# Fitting a nanobody to a helical face of an RNA-binding protein

A helical surface that mixes hydrophobic and charged side chains poses a chemical problem: a binder must cover the greasy parts without cutting polar groups off from both water and partners. Here that surface belongs to an RNA-binding protein from Cytophagales, possibly a single domain of it, and the binder is a nanobody. All structures and binding outcomes below are computed predictions, not measurements.

Target: MKKPSKSENSRRADIVSLKDSIQSLLKAYRLQGKLNEVTVVGSWEKVMGKAVALKTQEVYVSNGKLFVRLSSAPLKHELVMAKTRVMQLINDEVGEAVIKEVVFL

Starting nanobody: EVQLVESGGGLVQPGGSLRLSCAASGFTFRRYEMSWVRQAPGKGLEWVAVITPYGIVSDYVDSVKGRFTISRDNAKKSLYLQMNSLRAEDTAVYYCARVSGPDTGSVESVDVRGQGTLVTVSS

Backbone model:
């Protein structure tokens, strides 16, 4: 047989469930964004190879942009000319369009 | 089993051209920097050229810059060397090589190479 105060317990369970669902969605969104950033950074060496990675001082993601600092000005000039191809290769390696622009510092 | 098989060598006159090919198997080709190295008669190995995993960047020993072009086709698991304006000094056995070390402009960074293909530049 069922409890006589079903509506009050059901109402509290609905409120807690909704809050948990919203918090889970927010956590999943933040966690997915963090994982994408880590994957993009890890993809730099895979795409560009060890020689370029060795001349890379900094690589990070901010607001859908991949920022790269290189220790070689000739290499930087060469890669600036290939920005679109670099972006496409990184996104292909990640498996989704995480990066919308590549910026060489 | 990792295999690299070179082809396209031969006899050519000075000023001529040749295109070398290398077929790769037994490893994930697109993950590796690839190189050409050569050995002239009676000499040690010399690094010639290197190319990044997706071909964005290439580099060459000074003596061949402007004459040789390294390229790759990851779908065909193939590496190429277009050699133009050949000189007698280019006579050597040319080896396709997989790079594993961080110093890609060194023969010591090579971990696997093929049997080689002979290029002879002579009148």

Each mutant is compared with its parent, the best design so far. Mutations are always in the nanobody, and numbering is sequential along each chain.

## 1. Pro53→Ile/Gly55→Asn

Does Pro53→Ile/Gly55→Asn improve recognition of the target?

Prediction: No, recognition worsens greatly. In the parent's CDR2, Pro53 rests against target Gly49, while Gly55 has no stable contact. The mutant cannot be placed reliably on the target, and neither mutation can be blamed alone.

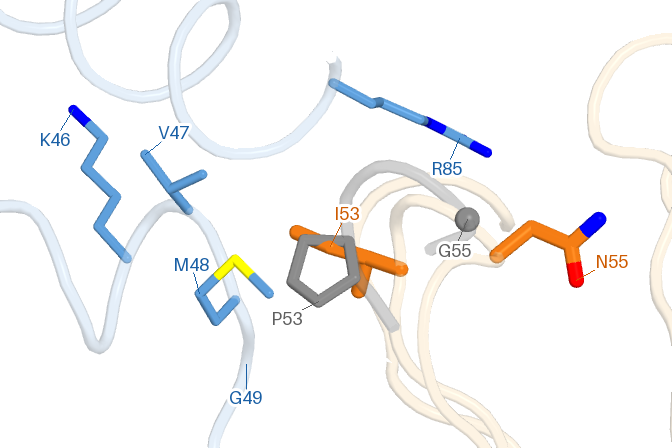
Pro53→Ile/Gly55→Asn near target Met48, Gly49 and Arg85, with old side chains gray, new ones orange and target residues blue. These views use one predicted model apiece and draw its polar contacts as dashes; the description keeps to bonds found in a majority of the models.

## 2. Gly55→Phe

Does Gly55→Phe strengthen binding?

Prediction: No, binding gets much weaker. No dependable binding arrangement emerges, although Gly55 has no steady contact to lose. Perhaps CDR2 needs glycine's backbone freedom here, or lacks room for a ring.

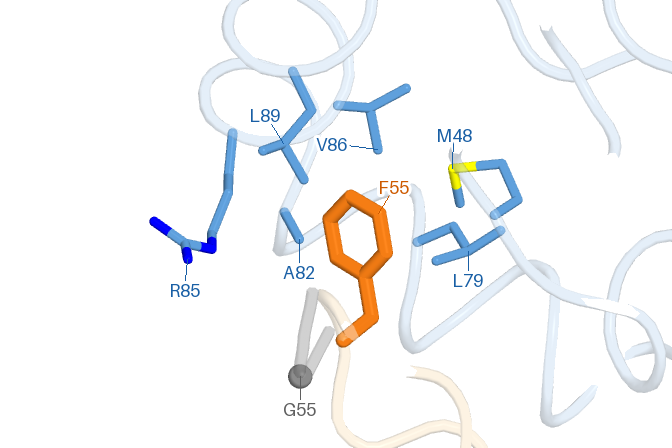
Gly55→Phe near target Met48, Ala82, Arg85 and Val86.

## 3. Ile56→Pro

Does Ile56→Pro raise, lower or preserve binding?

Prediction: It lowers it sharply. Ile56 in CDR2 nestles among target Met48, Arg85, Val86 and Leu89, whereas the mutant finds no convincing fit. Proline probably covers this largely hydrophobic patch less well and may distort the loop.

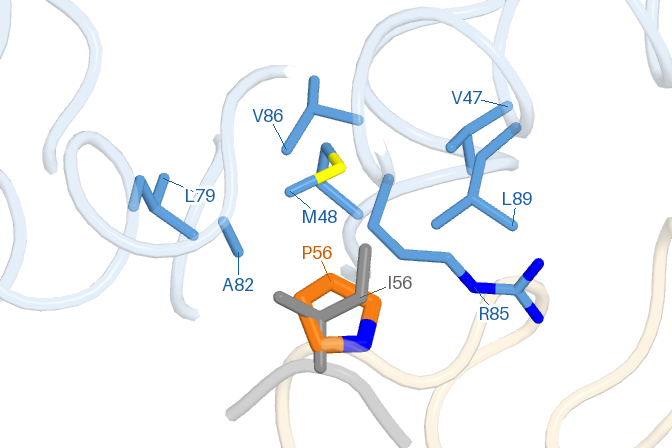
Ile56→Pro near target Met48, Arg85, Val86 and Leu89.

## 4. Ser58→Asn

How is binding affected by Ser58→Asn?

Prediction: Very negatively. Ser58 in CDR2 only grazes target Glu78, yet with asparagine the nanobody's placement becomes uncertain. So faint a contact does not explain the loss.

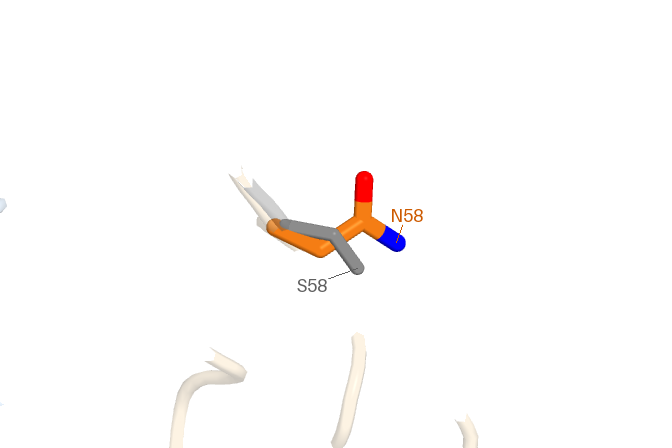
Ser58→Asn laid onto the parent's pose, with no target residue close enough to draw.

## 5. Thr52→Ser

Is the Thr52→Ser mutant a poorer binder than the parent?

Prediction: No, it is a better binder. Thr52 in CDR2 leans on target Met48, which serine only brushes. Dropping a methyl group while keeping the hydroxyl may ease crowding in this parent. Ser52 is carried forward.

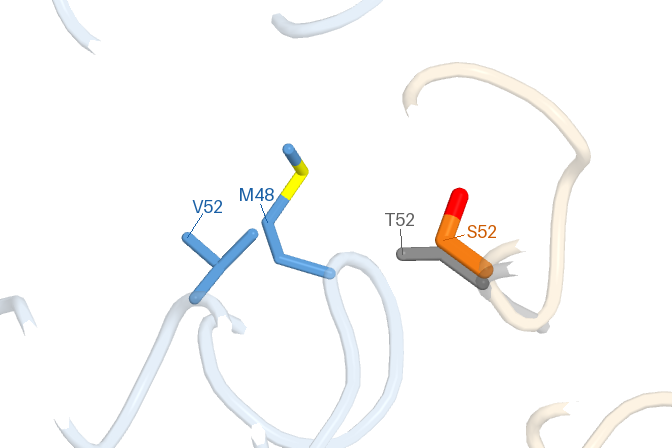
Thr52→Ser near target Met48 and Val52.

## 6. Gly101→Ala

Would I regret ordering Gly101→Ala, binding-wise?

Prediction: Probably; binding gets far worse. Gly101 in CDR3 lightly touches target Lys50, and the mutant has no reliable docking position. Even a methyl group may crowd or reshape this loop.

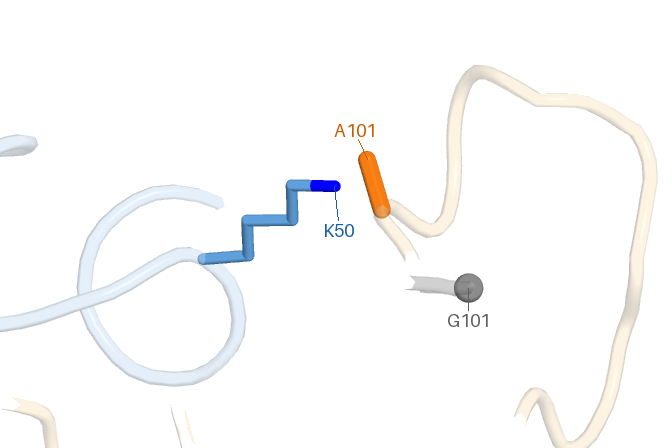
Gly101→Ala laid onto the parent's pose, near target Lys50.

## 7. Asp59→Trp

Does Asp59→Trp improve recognition of the target?

Prediction: Yes, recognition improves. Asp59 in CDR2 makes no lasting contact, but tryptophan reaches target Ala51 and Val52. Its broad ring plausibly shields these small hydrophobic side chains from water. Trp59 joins Ser52 in the parent.

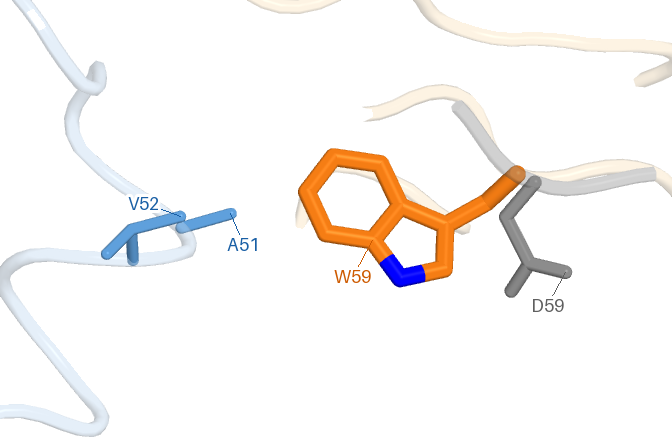
Asp59→Trp near target Ala51 and Val52.

## 8. Pro53→Asn

Does Pro53→Asn strengthen binding?

Prediction: No, binding gets much weaker. Pro53 now lies against target Met48 and Gly49. Asparagine instead hydrogen-bonds to the backbone of target Lys46, and binder Trp59 loses contact with target Val52. The new bond apparently cannot replace proline's fit and rigidity.

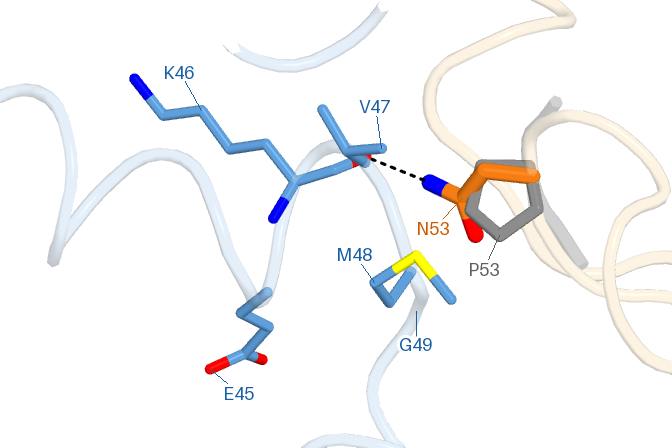
Pro53→Asn near target Lys46, Met48 and Gly49.

## 9. Glu33→Thr/Ser100→Gln

Does Glu33→Thr/Ser100→Gln raise, lower or preserve binding?

Prediction: It lowers it greatly. Glu33 in CDR1 lies along target Gly49 and Lys50 and hydrogen-bonds to the backbone of Lys50 and Ala51. Ser100 in CDR3 adds a backbone hydrogen bond to Lys50. The mutant yields no trustworthy complex. Threonine may be unable to replace the carboxylate, but its effect is not isolated.

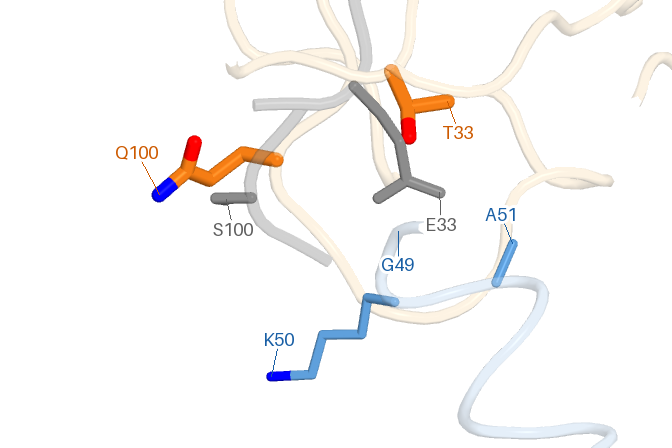
Glu33→Thr/Ser100→Gln near target Gly49, Lys50 and Ala51.

## 10. Val57→Gln/Trp59→Val

How is binding affected by Val57→Gln/Trp59→Val?

Prediction: Very negatively. In the parent's CDR2, Val57 meets target Leu75, and Trp59 covers target Ala51 and Val52. The mutant's position is unresolved. Making one side chain polar and shrinking the other probably sacrifices hydrophobic contact.

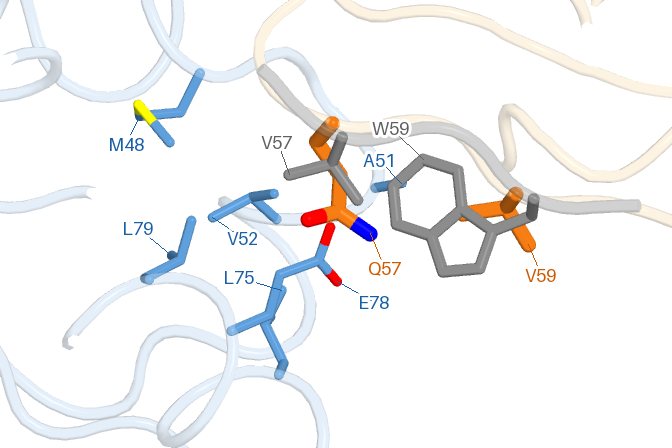
Val57→Gln/Trp59→Val near target Ala51, Val52 and Leu75.

## 11. Ser52→Thr/Tyr54→His

Is the Ser52→Thr/Tyr54→His mutant a poorer binder than the parent?

Prediction: No, it is a better binder. In CDR2, His54 sits against target Val47 and Leu89, as tyrosine does. The restored Thr52 skims target Val52 as well as Met48, while binder Trp59 loses its Val52 contact. These shifts do not clearly explain the gain, which belongs to the pair. The parent now carries Thr52, His54 and Trp59.

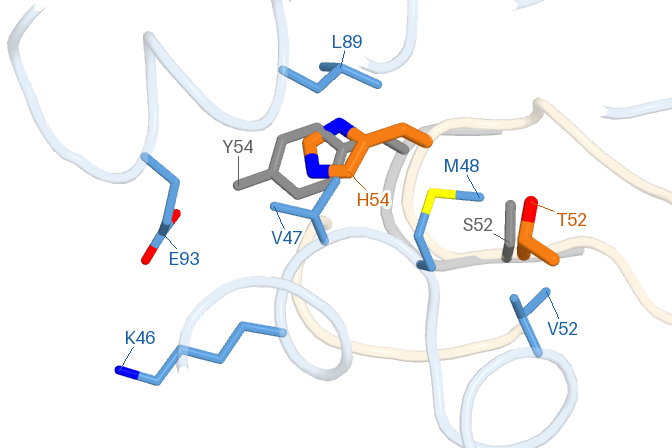
Ser52→Thr/Tyr54→His near target Val47, Met48, Val52 and Leu89.

## 12. Glu33→Asp

Would I regret ordering Glu33→Asp?

Prediction: Not really; binding is about unchanged. Aspartate keeps the hydrogen bonds to the target backbone at Lys50 and Ala51, and still rests on Gly49, though no longer on Lys50. Binder Ser100 loses its bond to Lys50, while Trp59 gains contact with target Leu75. A shorter carboxylate seems sufficient, but the parent keeps Glu33.

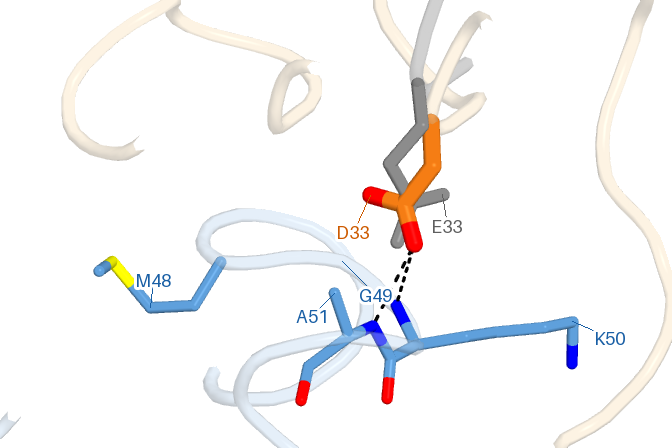
Glu33→Asp near target Gly49, Lys50 and Ala51.

## 13. Glu33→Asp/His54→Tyr

Does Glu33→Asp/His54→Tyr improve recognition of the target?

Prediction: No, recognition is essentially unaffected. Asp33 again preserves the bonds to the target backbone, and Tyr54, like histidine, meets target Val47 and Leu89. Alongside Asp33, either ring seems to serve, which cautions against crediting histidine alone for mutant 11. The parent stays.

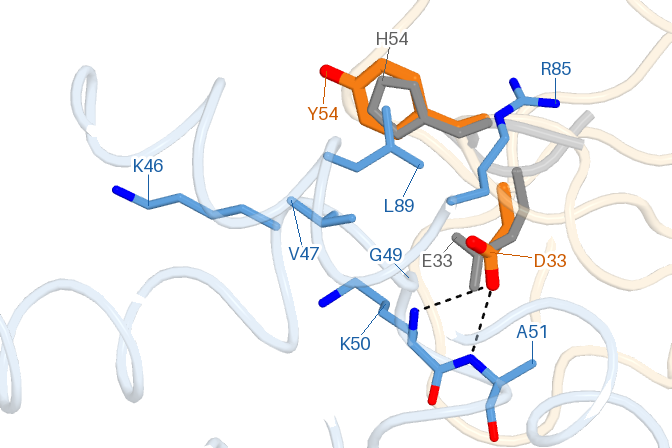
Glu33→Asp/His54→Tyr near target Val47, Lys50, Ala51 and Leu89.

## 14. Arg31→Asn

Does Arg31→Asn strengthen binding?

Prediction: No, binding gets weaker. Arg31 in CDR1 forms a salt bridge with target Glu93, whereas the shorter, neutral asparagine merely grazes target Lys46. Losing the charge pair is the likely cost.

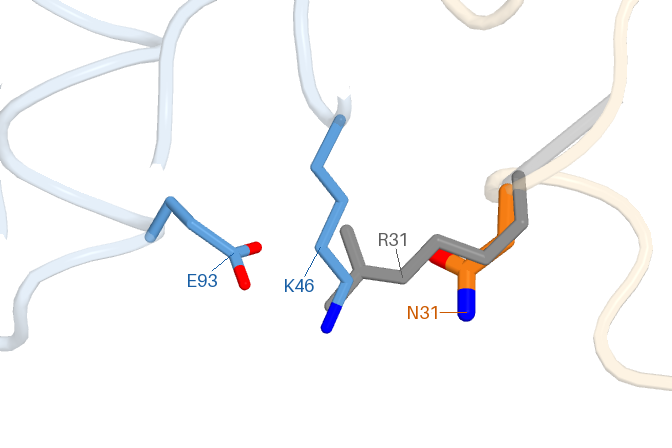
Arg31→Asn near target Lys46 and Glu93.

## 15. Ser100→Asp

Does Ser100→Asp raise, lower or preserve binding?

Prediction: It roughly preserves it. A salt bridge to target Lys50 replaces the backbone hydrogen bond, and binder Arg30 gains a bridge to target Glu93. The cost of stripping water from these charges may offset their attraction. The parent keeps Ser100.

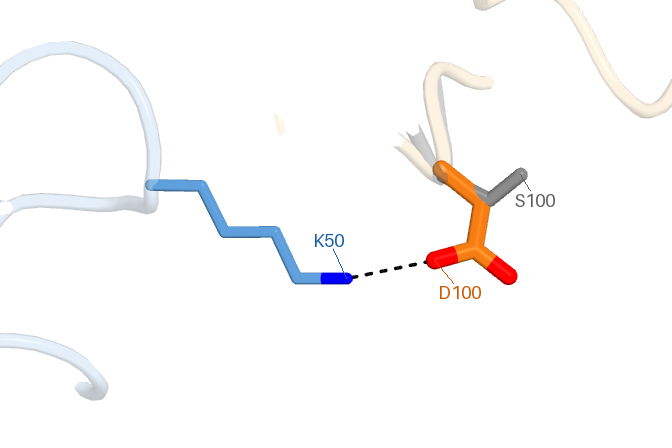
Ser100→Asp near target Lys50.

## 16. Glu33→Ser/Ser100→Tyr

How is binding affected by Glu33→Ser/Ser100→Tyr?

Prediction: Very negatively. Both parent residues hydrogen-bond to target Lys50, and the mutant settles into no credible arrangement. As in mutant 9, the carboxylate disappears while position 100 grows, so either change could be responsible.

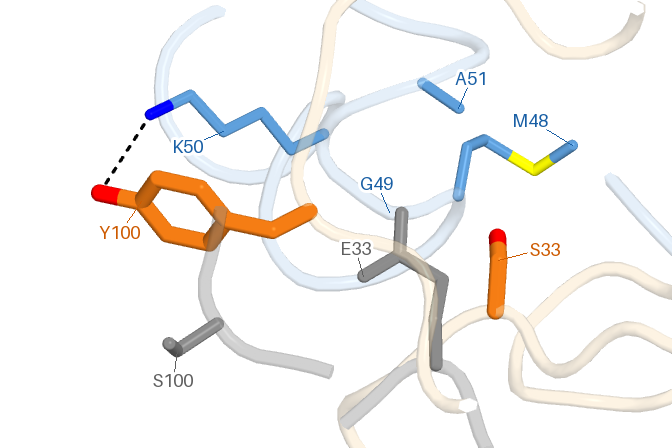
Glu33→Ser/Ser100→Tyr near target Gly49, Lys50 and Ala51.

## 17. Glu33→Ile/Val57→Gly

Is the Glu33→Ile/Val57→Gly mutant a poorer binder than the parent?

Prediction: Yes, a far poorer binder. Its placement is too uncertain to assign contacts. Isoleucine's side chain cannot reproduce Glu33's hydrogen bonds to target Lys50 and Ala51, and glycine lacks valine's bulk against target Leu75. Both losses may contribute.

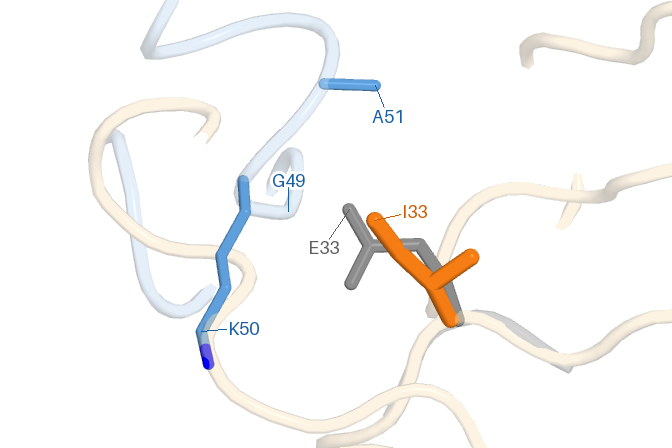
Glu33→Ile laid onto the parent's pose, near target Gly49, Lys50 and Ala51.

## What this target wants

The best design is mutant 11, which differs from the start by Tyr54→His/Asp59→Trp. It is predicted to bind far better than the start, with moderate confidence in the modelled interface.

Final nanobody: EVQLVESGGGLVQPGGSLRLSCAASGFTFRRYEMSWVRQAPGKGLEWVAVITPHGIVSWYVDSVKGRFTISRDNAKKSLYLQMNSLRAEDTAVYYCARVSGPDTGSVESVDVRGQGTLVTVSS

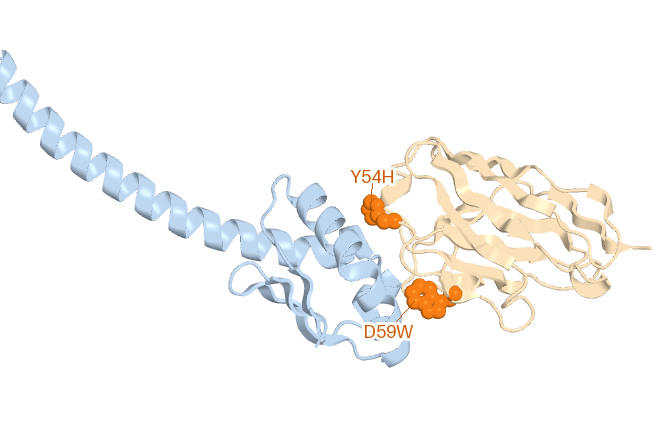
The final complex, with the target pale blue, the binder pale orange and side chains that differ from the start as orange spheres.

The predictions favor a largely hydrophobic CDR2 surface: Pro53 against target Met48 and Gly49, Ile56 against Met48 and Leu89, Val57 against Leu75, and a large aromatic, Trp59, over Ala51. Binder position 54 suits a histidine or tyrosine ring beside target Val47 and Leu89. Position 52 takes serine or threonine, with the preference possibly depending on its neighbors.

Among polar contacts, they favor a carboxylate at binder position 33 for the target backbone at Lys50 and Ala51, and a positive Arg31 opposite target Glu93. Position 100 accepts serine or aspartate, although added salt bridges bring no clear predicted gain.

They disfavor enlarging the binder's Gly55, Ser58 or Gly101, however little these touch the target, as well as replacing Pro53 or putting proline at 56. Removing the acid at 33, adding bulk at 100 and giving up Val57 also look risky, though that evidence comes only from paired mutations.